Researcher: The target is a lipoyl domain-containing protein from Comamonadaceae, possibly just one domain of it: MRRELLVPKLGLTMAEGTLVEWMVKPGDAFRADQSIFVIESEKAATEIPAEADGTLLEITAELGATLAVGTVIGFWDDGAAGAGATAGAPSPPTSAQPPAPA

The starting binder is an antibody Fv, with heavy (HC) and light (LC) chains each numbered sequentially: VH: EVQLLESGGGLVQPGGSLRLSCAASGFTSKNYTMGWVRQAPGKGLEWVSSINTFLNEIYYADSVKGRFTISRDNSKNTLYLQMNSLRAEDTAVYYCAKHGLIYFGSDSDYWGQGTLVTVSS VL: DIQMTQSPSSLSASVGDRVTITCRASQYITSFLNWYQQKPGKAPKLLIYSASSLASGVPSRFSGSGSGTDFTLTISSLQPEDFATYYCQQNLDDPWTFGQGTKVEIK

Modelled complex:
């Protein structure tokens, strides 16, 4: 299923962050806990881990942009059986069980 | 697979102390907000305390501020709740919880089985 | 803190009925809302995330809708195993607060 990637809220008072690096590119598979992009807030640059296995589909924000928490910065596919919209079946499970992205 | 295993609950007198532990496996706990949710008998869910992963920001519910302390040992992948000056109203099942990162819109919230704390004379 | 108010606090319904539970946030939360099911003696189980997305392994009779401040959980045809208490939870901002719960009794 196609899902949004958003600027995370990294702290209680954080209102915005700067997208400084992508560690994966569109078409890349990633695994849970794998770092996929870097957000800089105040003085800290923080690697942001994926919460689930998936594939990066699209990047929609420029590196170096300072963006409000919750701004869409890209899209990813979770590979899960269909809870949402599908365009020709992009969401079916990819095999007997968990994906094995590199 | 993700697992959260709570321990340390039990019976204690008012004014006493307990330390709850939550052993995490299947994920790196320091990468996620983790916390404690309690449920008194016959009551709803109450968020007690959490530790935010990135800035180590800590939340406490007003009902426990000054009495409870959350901490995390990253080398053991374990979350703790030190509960001091316990009162009868602290009687509850305490759940350890891992919260998903909201920027992913995923169903990766996980809960342990709970550990019962009873504060009684 | 963002307050979450559920309605009703309890309800009774027959097997096969359509059940609707509402949840209102005290502030705009976009779609950062989860629905949980809790059976006696068990930990809560995630049913719906992001207001409308069905969690893995959850029957399709469960659905969620809403955005902003007003949200709805619907069970299209109540089953005996759906006897439980249901909670909404916002996950936009710490603390990730819960509604007070809605107890659904069969009959």
């Amino acid at each position: 299923m196609r899902r949004e990637l958003l600027v995370p809220k990294l702290g209680l008072t954080m209102a915005e962050g700067t997208l400084v690096e992508w560690m994966v590119k569109p078409g890349d598979a990633f695994r849970a806990d794998q770092s996929i992009f870097v957000i800089e807030s105040e003085k800290a640059a923080t690697e942001i881990p994926a919460e689930a296995d998936g594939t990066l589909l699209e990047i929609t924000a420029e590196l170096g942009a300072t963006l409000a928490v919750g701004t869409v910065i890209g899209f990813w596919d979770d590979g899960a059986a269909g809870a949402g919209a599908t365009a020709g079946a992009p969401s079916p499970p990819t095999s007997a069980q968990p994906p094995a992205p590199a | 697979e993700v697992q959260l295993l709570e321990s340390g609950g039990g019976l204690v007198q008012p004014g006493g102390s307990l330390r709850l532990s939550c052993a995490a496996s299947g994920f790196t706990s320091k990468n996620y907000t983790m916390g404690w949710v309690r449920q008194a008998p016959g009551k709803g869910l109450e968020w007690v305390s959490s530790i935010n992963t990135f800035l180590n920001e800590i939340y406490y519910a007003d009902s426990v501020k000054g009495r409870f302390t959350i901490s995390r040992d990253n080398s053991k992948n374990t979350l703790y709740l030190q509960m001091n000056s316990l009162r009868a109203e602290d009687t509850a099942v305490y759940y350890c919880a891992k919260h998903g990162l909201i920027y992913f819109g995923s169903d990766s919230d996980y809960w342990g089985q709970g550990t019962l704390v009873t504060v009684s004379s | 803190d963002i307050q979450m108010t559920q309605s009703p606090s309890s309800l009774s319904a027959s097997v096969g009925d359509r059940v609707t539970i509402t949840c209102r946030a005290s502030q705009y939360i976009t779609s950062f809302l989860n629905w949980y099911q809790q059976k006696p003696g068990k930990a809560p189980k995630l049913l719906i995330y992001s207001a409308s997305s069905l969690a893995s392994g959850v029957p399709s009779r469960f659905s969620g809708s809403g955005s902003g401040t007003d949200f709805t959980l619907t069970i299209s045809s109540l089953q005996p195993e759906d006897f439980a208490t249901y909670y909404c939870q916002q996950n936009l901002d710490d603390p990730w607060t819960f509604g007070q719960g809605t107890k659904v009794e069969i009959k």

Modeller: All structures and outcomes here are computed, not measured, and real binding may differ.

Researcher: What does D to E at LC position 93, in CDR-L3, do?

Modeller: The prediction is essentially unchanged, so the starting design remains the baseline. Neither version settles reliably on the target, leaving no contacts to interpret.

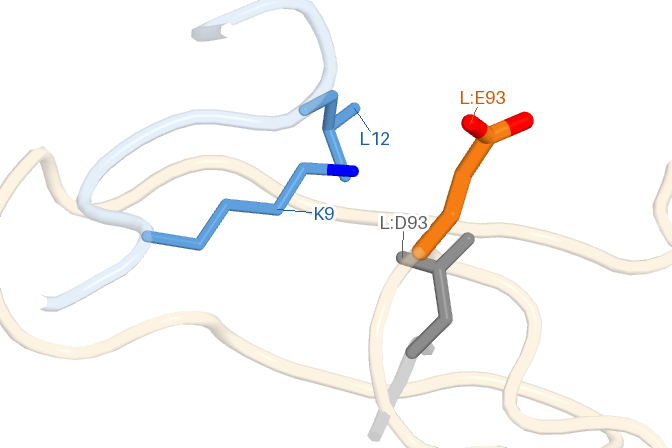
D to E at LC position 93, with the old side chain gray, the new one orange, and target K9 and L12 blue. In every panel, a dashed line is a polar contact in that particular model; the text counts only contacts that most of the models share.

Researcher: And F to M at HC position 104, in CDR-H3?

Modeller: That is a predicted gain and becomes the baseline. The binder now has a defined placement, with HC M104 nestled against target L5, F30, A50, E51 and W76 and its backbone hydrogen-bonded to W76. Flexible methionine may fit this largely hydrophobic patch better than a rigid ring.

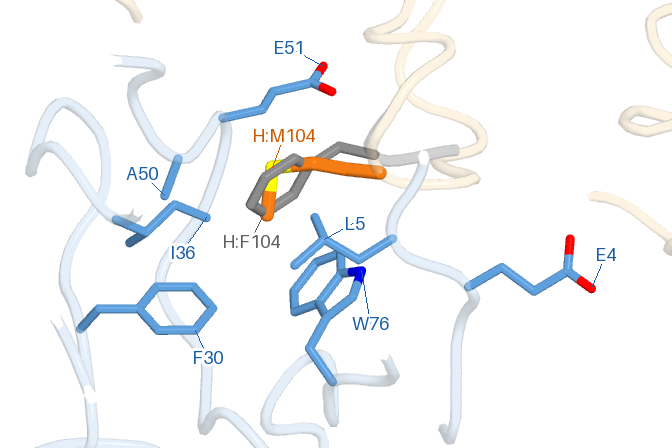
F to M at HC position 104, with target L5, F30, A50, E51 and W76.

Researcher: What about I to D at HC position 102?

Modeller: The modelled interface holds level, and the substitution is not kept. Either residue only grazes target L6, which may explain the indifference, although HC L101 loses its contact with target E51.

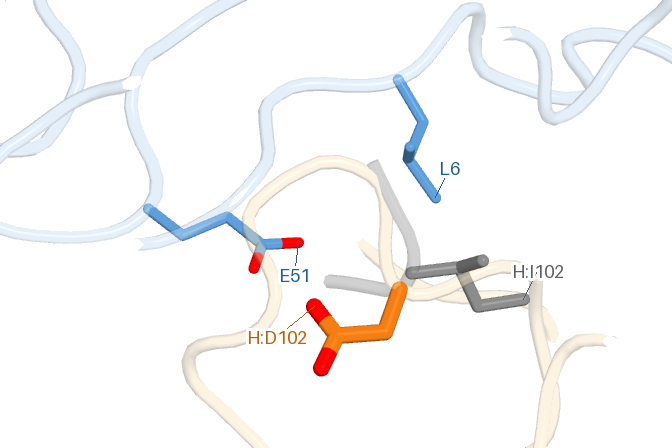
I to D at HC position 102, with target L6 and E51.

Researcher: Suppose that substitution comes with K to R at HC position 30, L to F at LC position 92 and P to L at LC position 95.

Modeller: The modelled interface improves greatly, and all four enter the baseline. Where lysine had no steady partner, HC R30 in CDR-H1 forms a salt bridge and a backbone hydrogen bond with target D33. LC F92 lies against target K9 and V69, whereas leucine only brushed K9, and LC L95 reaches target L12, which proline did not. HC D102 stays peripheral.

The binder also shifts, gaining a salt bridge from HC D107 to target R3 and losing one from LC D93 to target K9. Charge pairing and added nonpolar contact plausibly help, but no single substitution can take the credit.

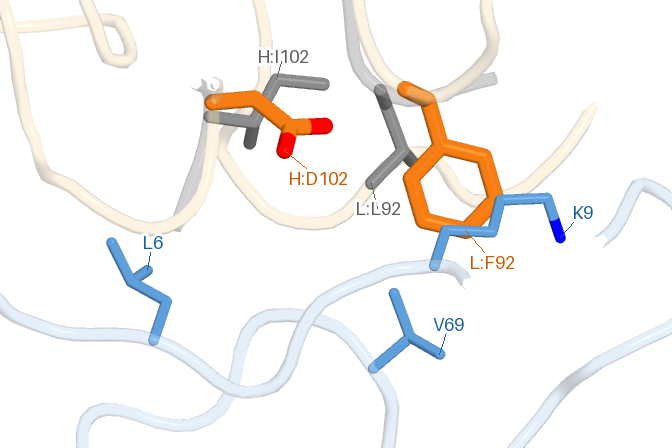
L to F at LC position 92 and I to D at HC position 102, with target L6, K9 and V69.

Researcher: How does S to F at LC position 31, in CDR-L1, fare?

Modeller: It is computed to be unfavorable and is set aside. The ring meets target G70, where serine had no stable contact. However, LC F32 trades target L6 for V69, LC F92 loses V69, and LC Y49 loses its hydrogen bond to target R3. In this setting, the added bulk seems to unsettle its neighbours.

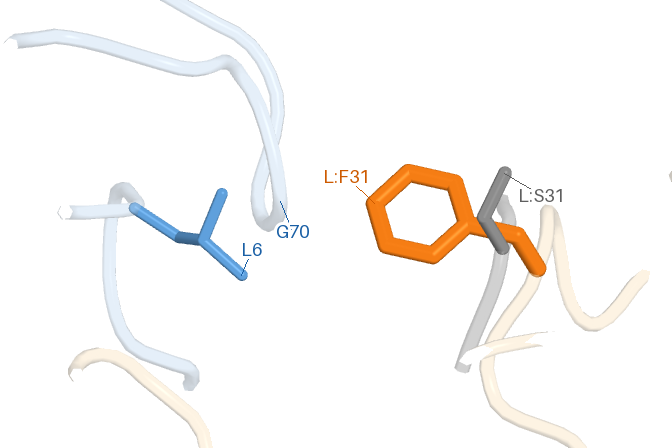
S to F at LC position 31, with target L6 and G70.

Researcher: What about Y to D at HC position 59, D to N at HC position 107 and Y to K at LC position 49?

Modeller: This design is a far poorer predicted binder, so the baseline stands. HC Y59 rested on target L12, while HC D107 and the framework residue LC Y49 held target R3. None of the replacements makes a steady contact, and the binder shifts. Removing an acid and adding lysine probably makes a poor partner for that arginine, though the effects are not separated.

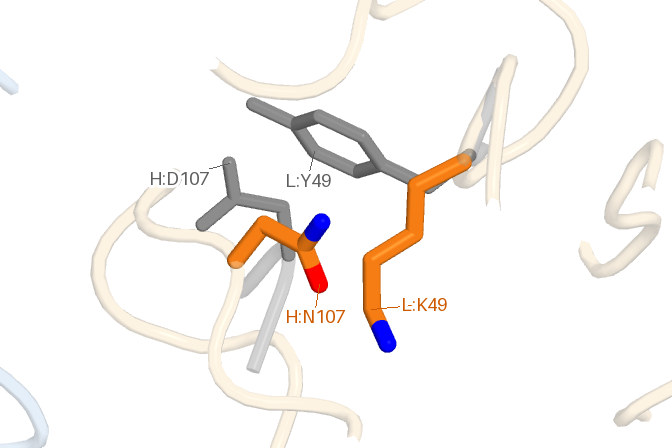
D to N at HC position 107 and Y to K at LC position 49, with the old binder overlaid on the new pose.

Researcher: And within HC CDR-H3, M to L at position 104, G to A at 105 and S to R at 106?

Modeller: A large predicted loss, and none is kept. No reliable placement remains. Previously, HC M104 filled the hydrophobic patch, the HC G105 backbone hydrogen-bonded to target R3 and E4, and HC S106 bonded to target E51. Losing methionine's fit could matter, but any of the three may contribute.

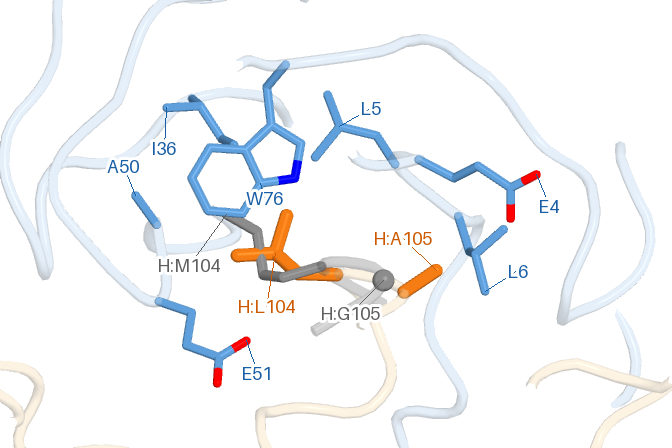
M to L at HC position 104 and G to A at 105, with target E4, L5, I36, E51 and W76.

Researcher: What follows from HC substitutions N to Y at position 31, G to N at 100 and G to R at 105?

Modeller: The computed result is about even, leaving the baseline in place. HC R105 gains a salt bridge to target E4 but loses glycine's backbone bond to it. HC Y31 touches target D33 without asparagine's hydrogen bond. HC N100 contacts target E51 more fully, while HC L101 and S106 each lose a contact there. These exchanges appear to cancel.

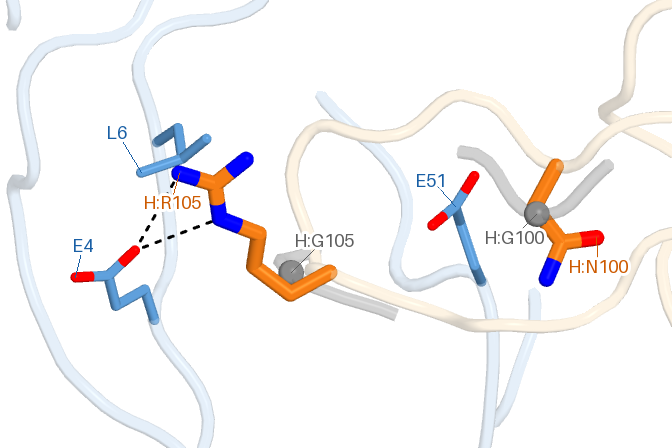
G to R at HC position 105 and G to N at 100, with target E4, L6 and E51.

Researcher: Consider N to D at HC position 52, D to L at HC position 102, T to R at LC position 30 and L to P at LC position 95.

Modeller: The modelled interface deteriorates sharply, and the design is dropped. Proline gives up the contact between LC L95 and target L12, and the other new residues only skim the surface. The binder moves, gaining contacts at target G11 but losing hydrogen bonds from HC S29, R30 and N31 to target D33. That polar cluster may be the costlier loss.

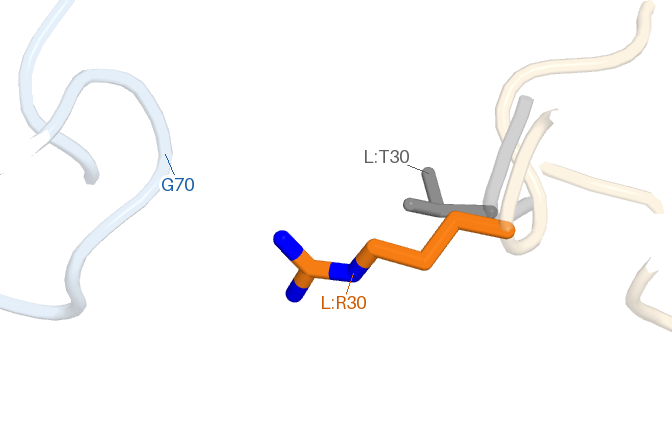
T to R at LC position 30, with target G70 and the old binder overlaid on the new pose.

Researcher: What about HC substitutions R to N at position 30, Y to F at 103 and S to N at 106?

Modeller: Together they are computed to be strongly unfavorable, so the baseline holds. HC N30 still hydrogen-bonds to target D33 but cannot form a salt bridge. HC F103 keeps much of the ring's packing but lacks the hydroxyl that bonded to the target P49 backbone. HC N106 touches target R3 instead of bonding to E51. These polar losses probably add up.

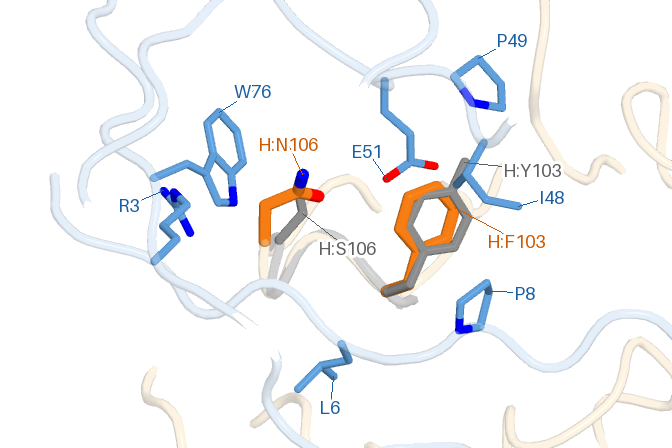
Y to F at HC position 103 and S to N at 106, with target R3, L6, P8, I48, P49 and E51.

Researcher: And G to P at HC position 105, with T to I at LC position 30 and S to F at LC position 31?

Modeller: This is a better predicted binder, and all three join the baseline. HC P105 exchanges glycine's backbone bonds for contact with target L6. LC I30 sits against target V69, which threonine only grazed, and LC F31 covers target L6 and G70. HC D102 gains a hydrogen bond to the target K9 backbone, while HC M104 and S106 each lose one.

Nonpolar coverage seems to outweigh the lost bonds. Since LC F31 alone was unfavorable, its value may depend on its companions.

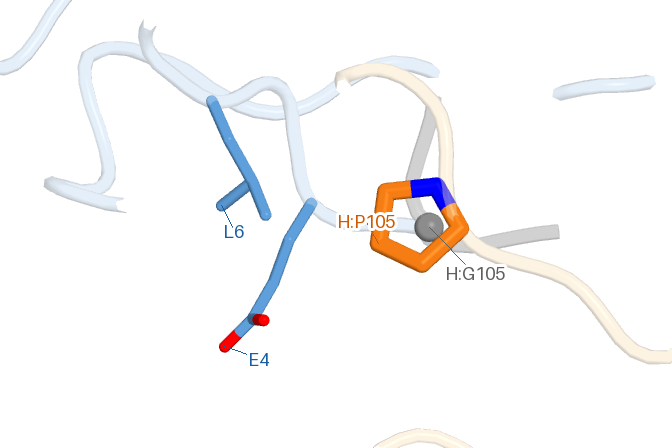
G to P at HC position 105, with target E4 and L6.

Researcher: What does D to I at HC position 107 do?

Modeller: It brings a predicted loss, so aspartate stays. Isoleucine touches target E51 but gives up the salt bridge to R3, and HC R30 and M104 lose some packing. This suggests that charge pairing is worth more here than nonpolar bulk.

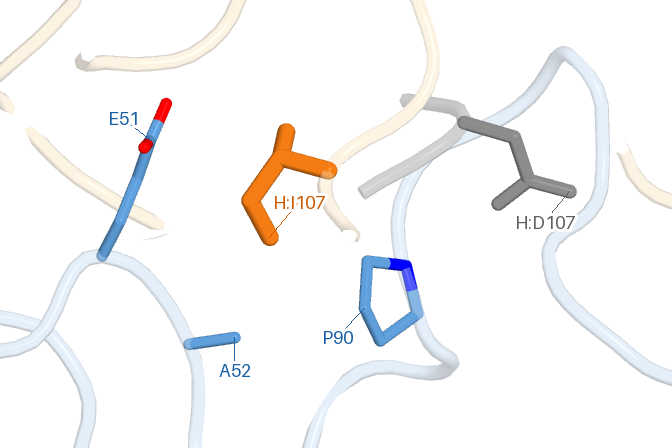
D to I at HC position 107, with target E51, A52 and P90 and the old binder overlaid on the new pose.

Researcher: How about HC substitutions L to V at position 55, Y to V at 103 and P to A at 105?

Modeller: The predicted loss is large, and they are discarded. The binder no longer docks with any certainty. HC L55 had contacted target L10, HC Y103 had spanned target L6, P8, I48 and P49, and HC P105 had covered L6. Shrinking all three likely removes too much complementary surface.

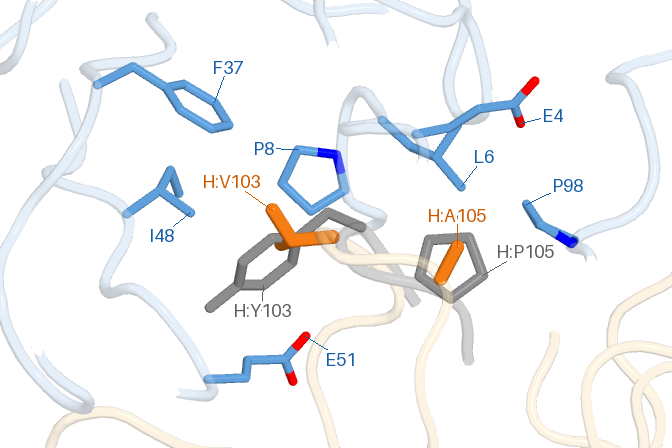
Y to V at HC position 103 and P to A at 105, with target E4, L6, P8 and I48.

Researcher: And HC substitutions S to T at position 29, L to Q at 55 and P to D at 105?

Modeller: The modelled interface deteriorates greatly, and the baseline is unchanged. In a shifted pose, HC T29 loses serine's contacts with target D33 and E51, and HC Q55 meets target K43 instead of L10. HC D105 leaves target L6 and hydrogen-bonds to R3 and E4, but brings its negative charge near that of E4. Repulsion and lost hydrophobic contact may both contribute.

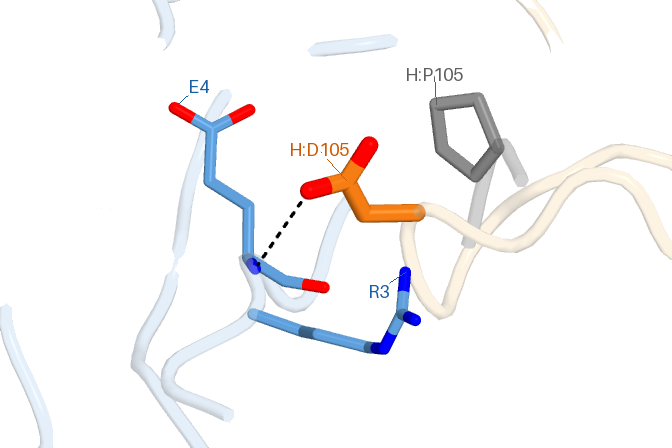
P to D at HC position 105, with target R3 and E4 and the old binder overlaid on the new pose.

Researcher: What about L to S at HC position 55, in CDR-H2, alone?

Modeller: It is computed to be highly unfavorable, so leucine stays. Serine loses the contact with target L10, and HC S29 and R30 lose hydrogen bonds to target D33. New contacts at target E51 do not compensate. Leucine's hydrophobic contact may help hold the neighbouring loop in place.

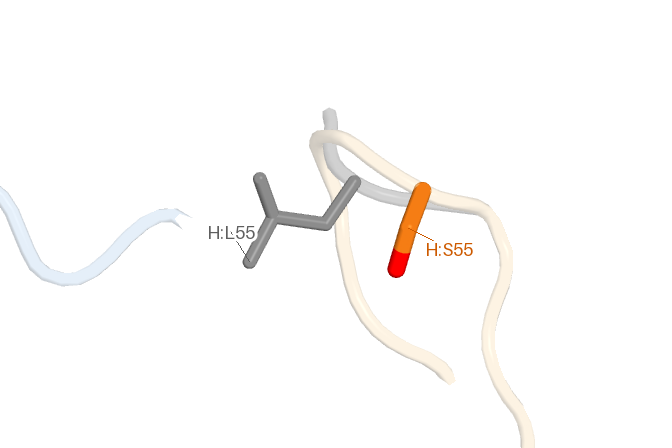
L to S at HC position 55, with the old binder overlaid on the new pose.

Researcher: And F to R at HC position 54?

Modeller: That makes a poorer predicted binder and is not kept. Phenylalanine contacts target L10, T46, I48 and P49, whereas arginine retains only P49. A flexible, charged side chain seems ill suited to this mostly nonpolar patch.

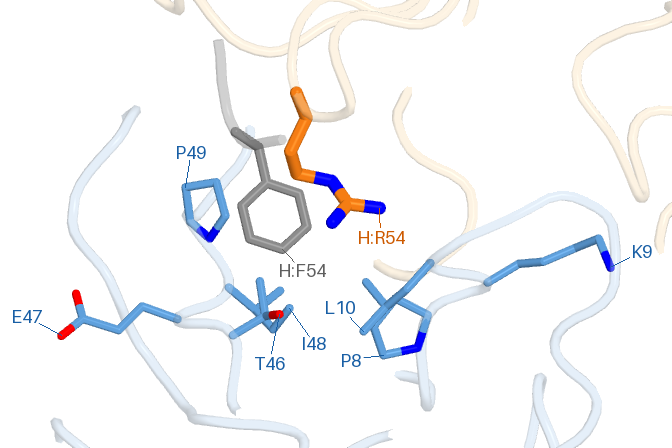
F to R at HC position 54, with target L10, T46, I48 and P49.

Researcher: Which design is best overall?

Modeller: The one carrying HC R30, D102, M104 and P105 with LC I30, F31, F92 and L95. It is a far better predicted binder than the start, with a confidently modelled interface.

Its sequence is: VH: EVQLLESGGGLVQPGGSLRLSCAASGFTSRNYTMGWVRQAPGKGLEWVSSINTFLNEIYYADSVKGRFTISRDNSKNTLYLQMNSLRAEDTAVYYCAKHGLDYMPSDSDYWGQGTLVTVSS VL: DIQMTQSPSSLSASVGDRVTITCRASQYIIFFLNWYQQKPGKAPKLLIYSASSLASGVPSRFSGSGSGTDFTLTISSLQPEDFATYYCQQNFDDLWTFGQGTKVEIK

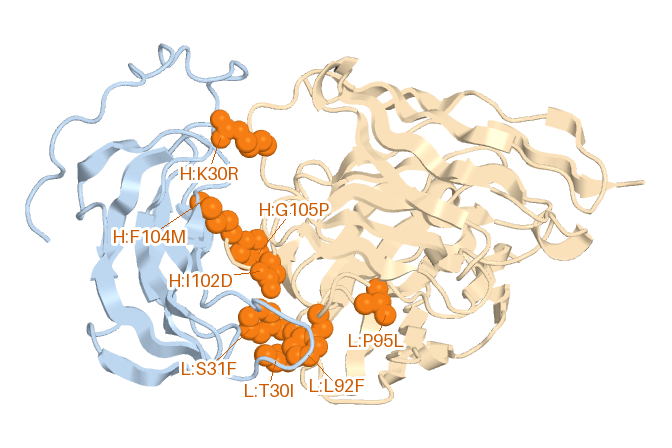
The final complex, with the target pale blue, the binder pale orange and side chains that differ from the start as orange spheres.

Researcher: What does this target want from a binder?

Modeller: The predictions favor a hydrophobic core: flexible HC M104 in the patch around target L5, F30, I36 and W76, aromatic HC F54 and Y103 around target I48 and P49, and aliphatic HC L55 on target L10. Nonpolar HC P105, LC I30 and LC F31 extend it across target L6, V69 and G70, though they are supported only as a group.

Around that core, the predictions favor complementary charges: basic HC R30, flanked by hydrogen-bonding S29 and N31, at target D33, and acidic HC D107, aided by LC Y49, at target R3. They argue against shrinking the hydrophobic anchors or making them polar, removing either salt bridge, and probably placing an acid beside target E4.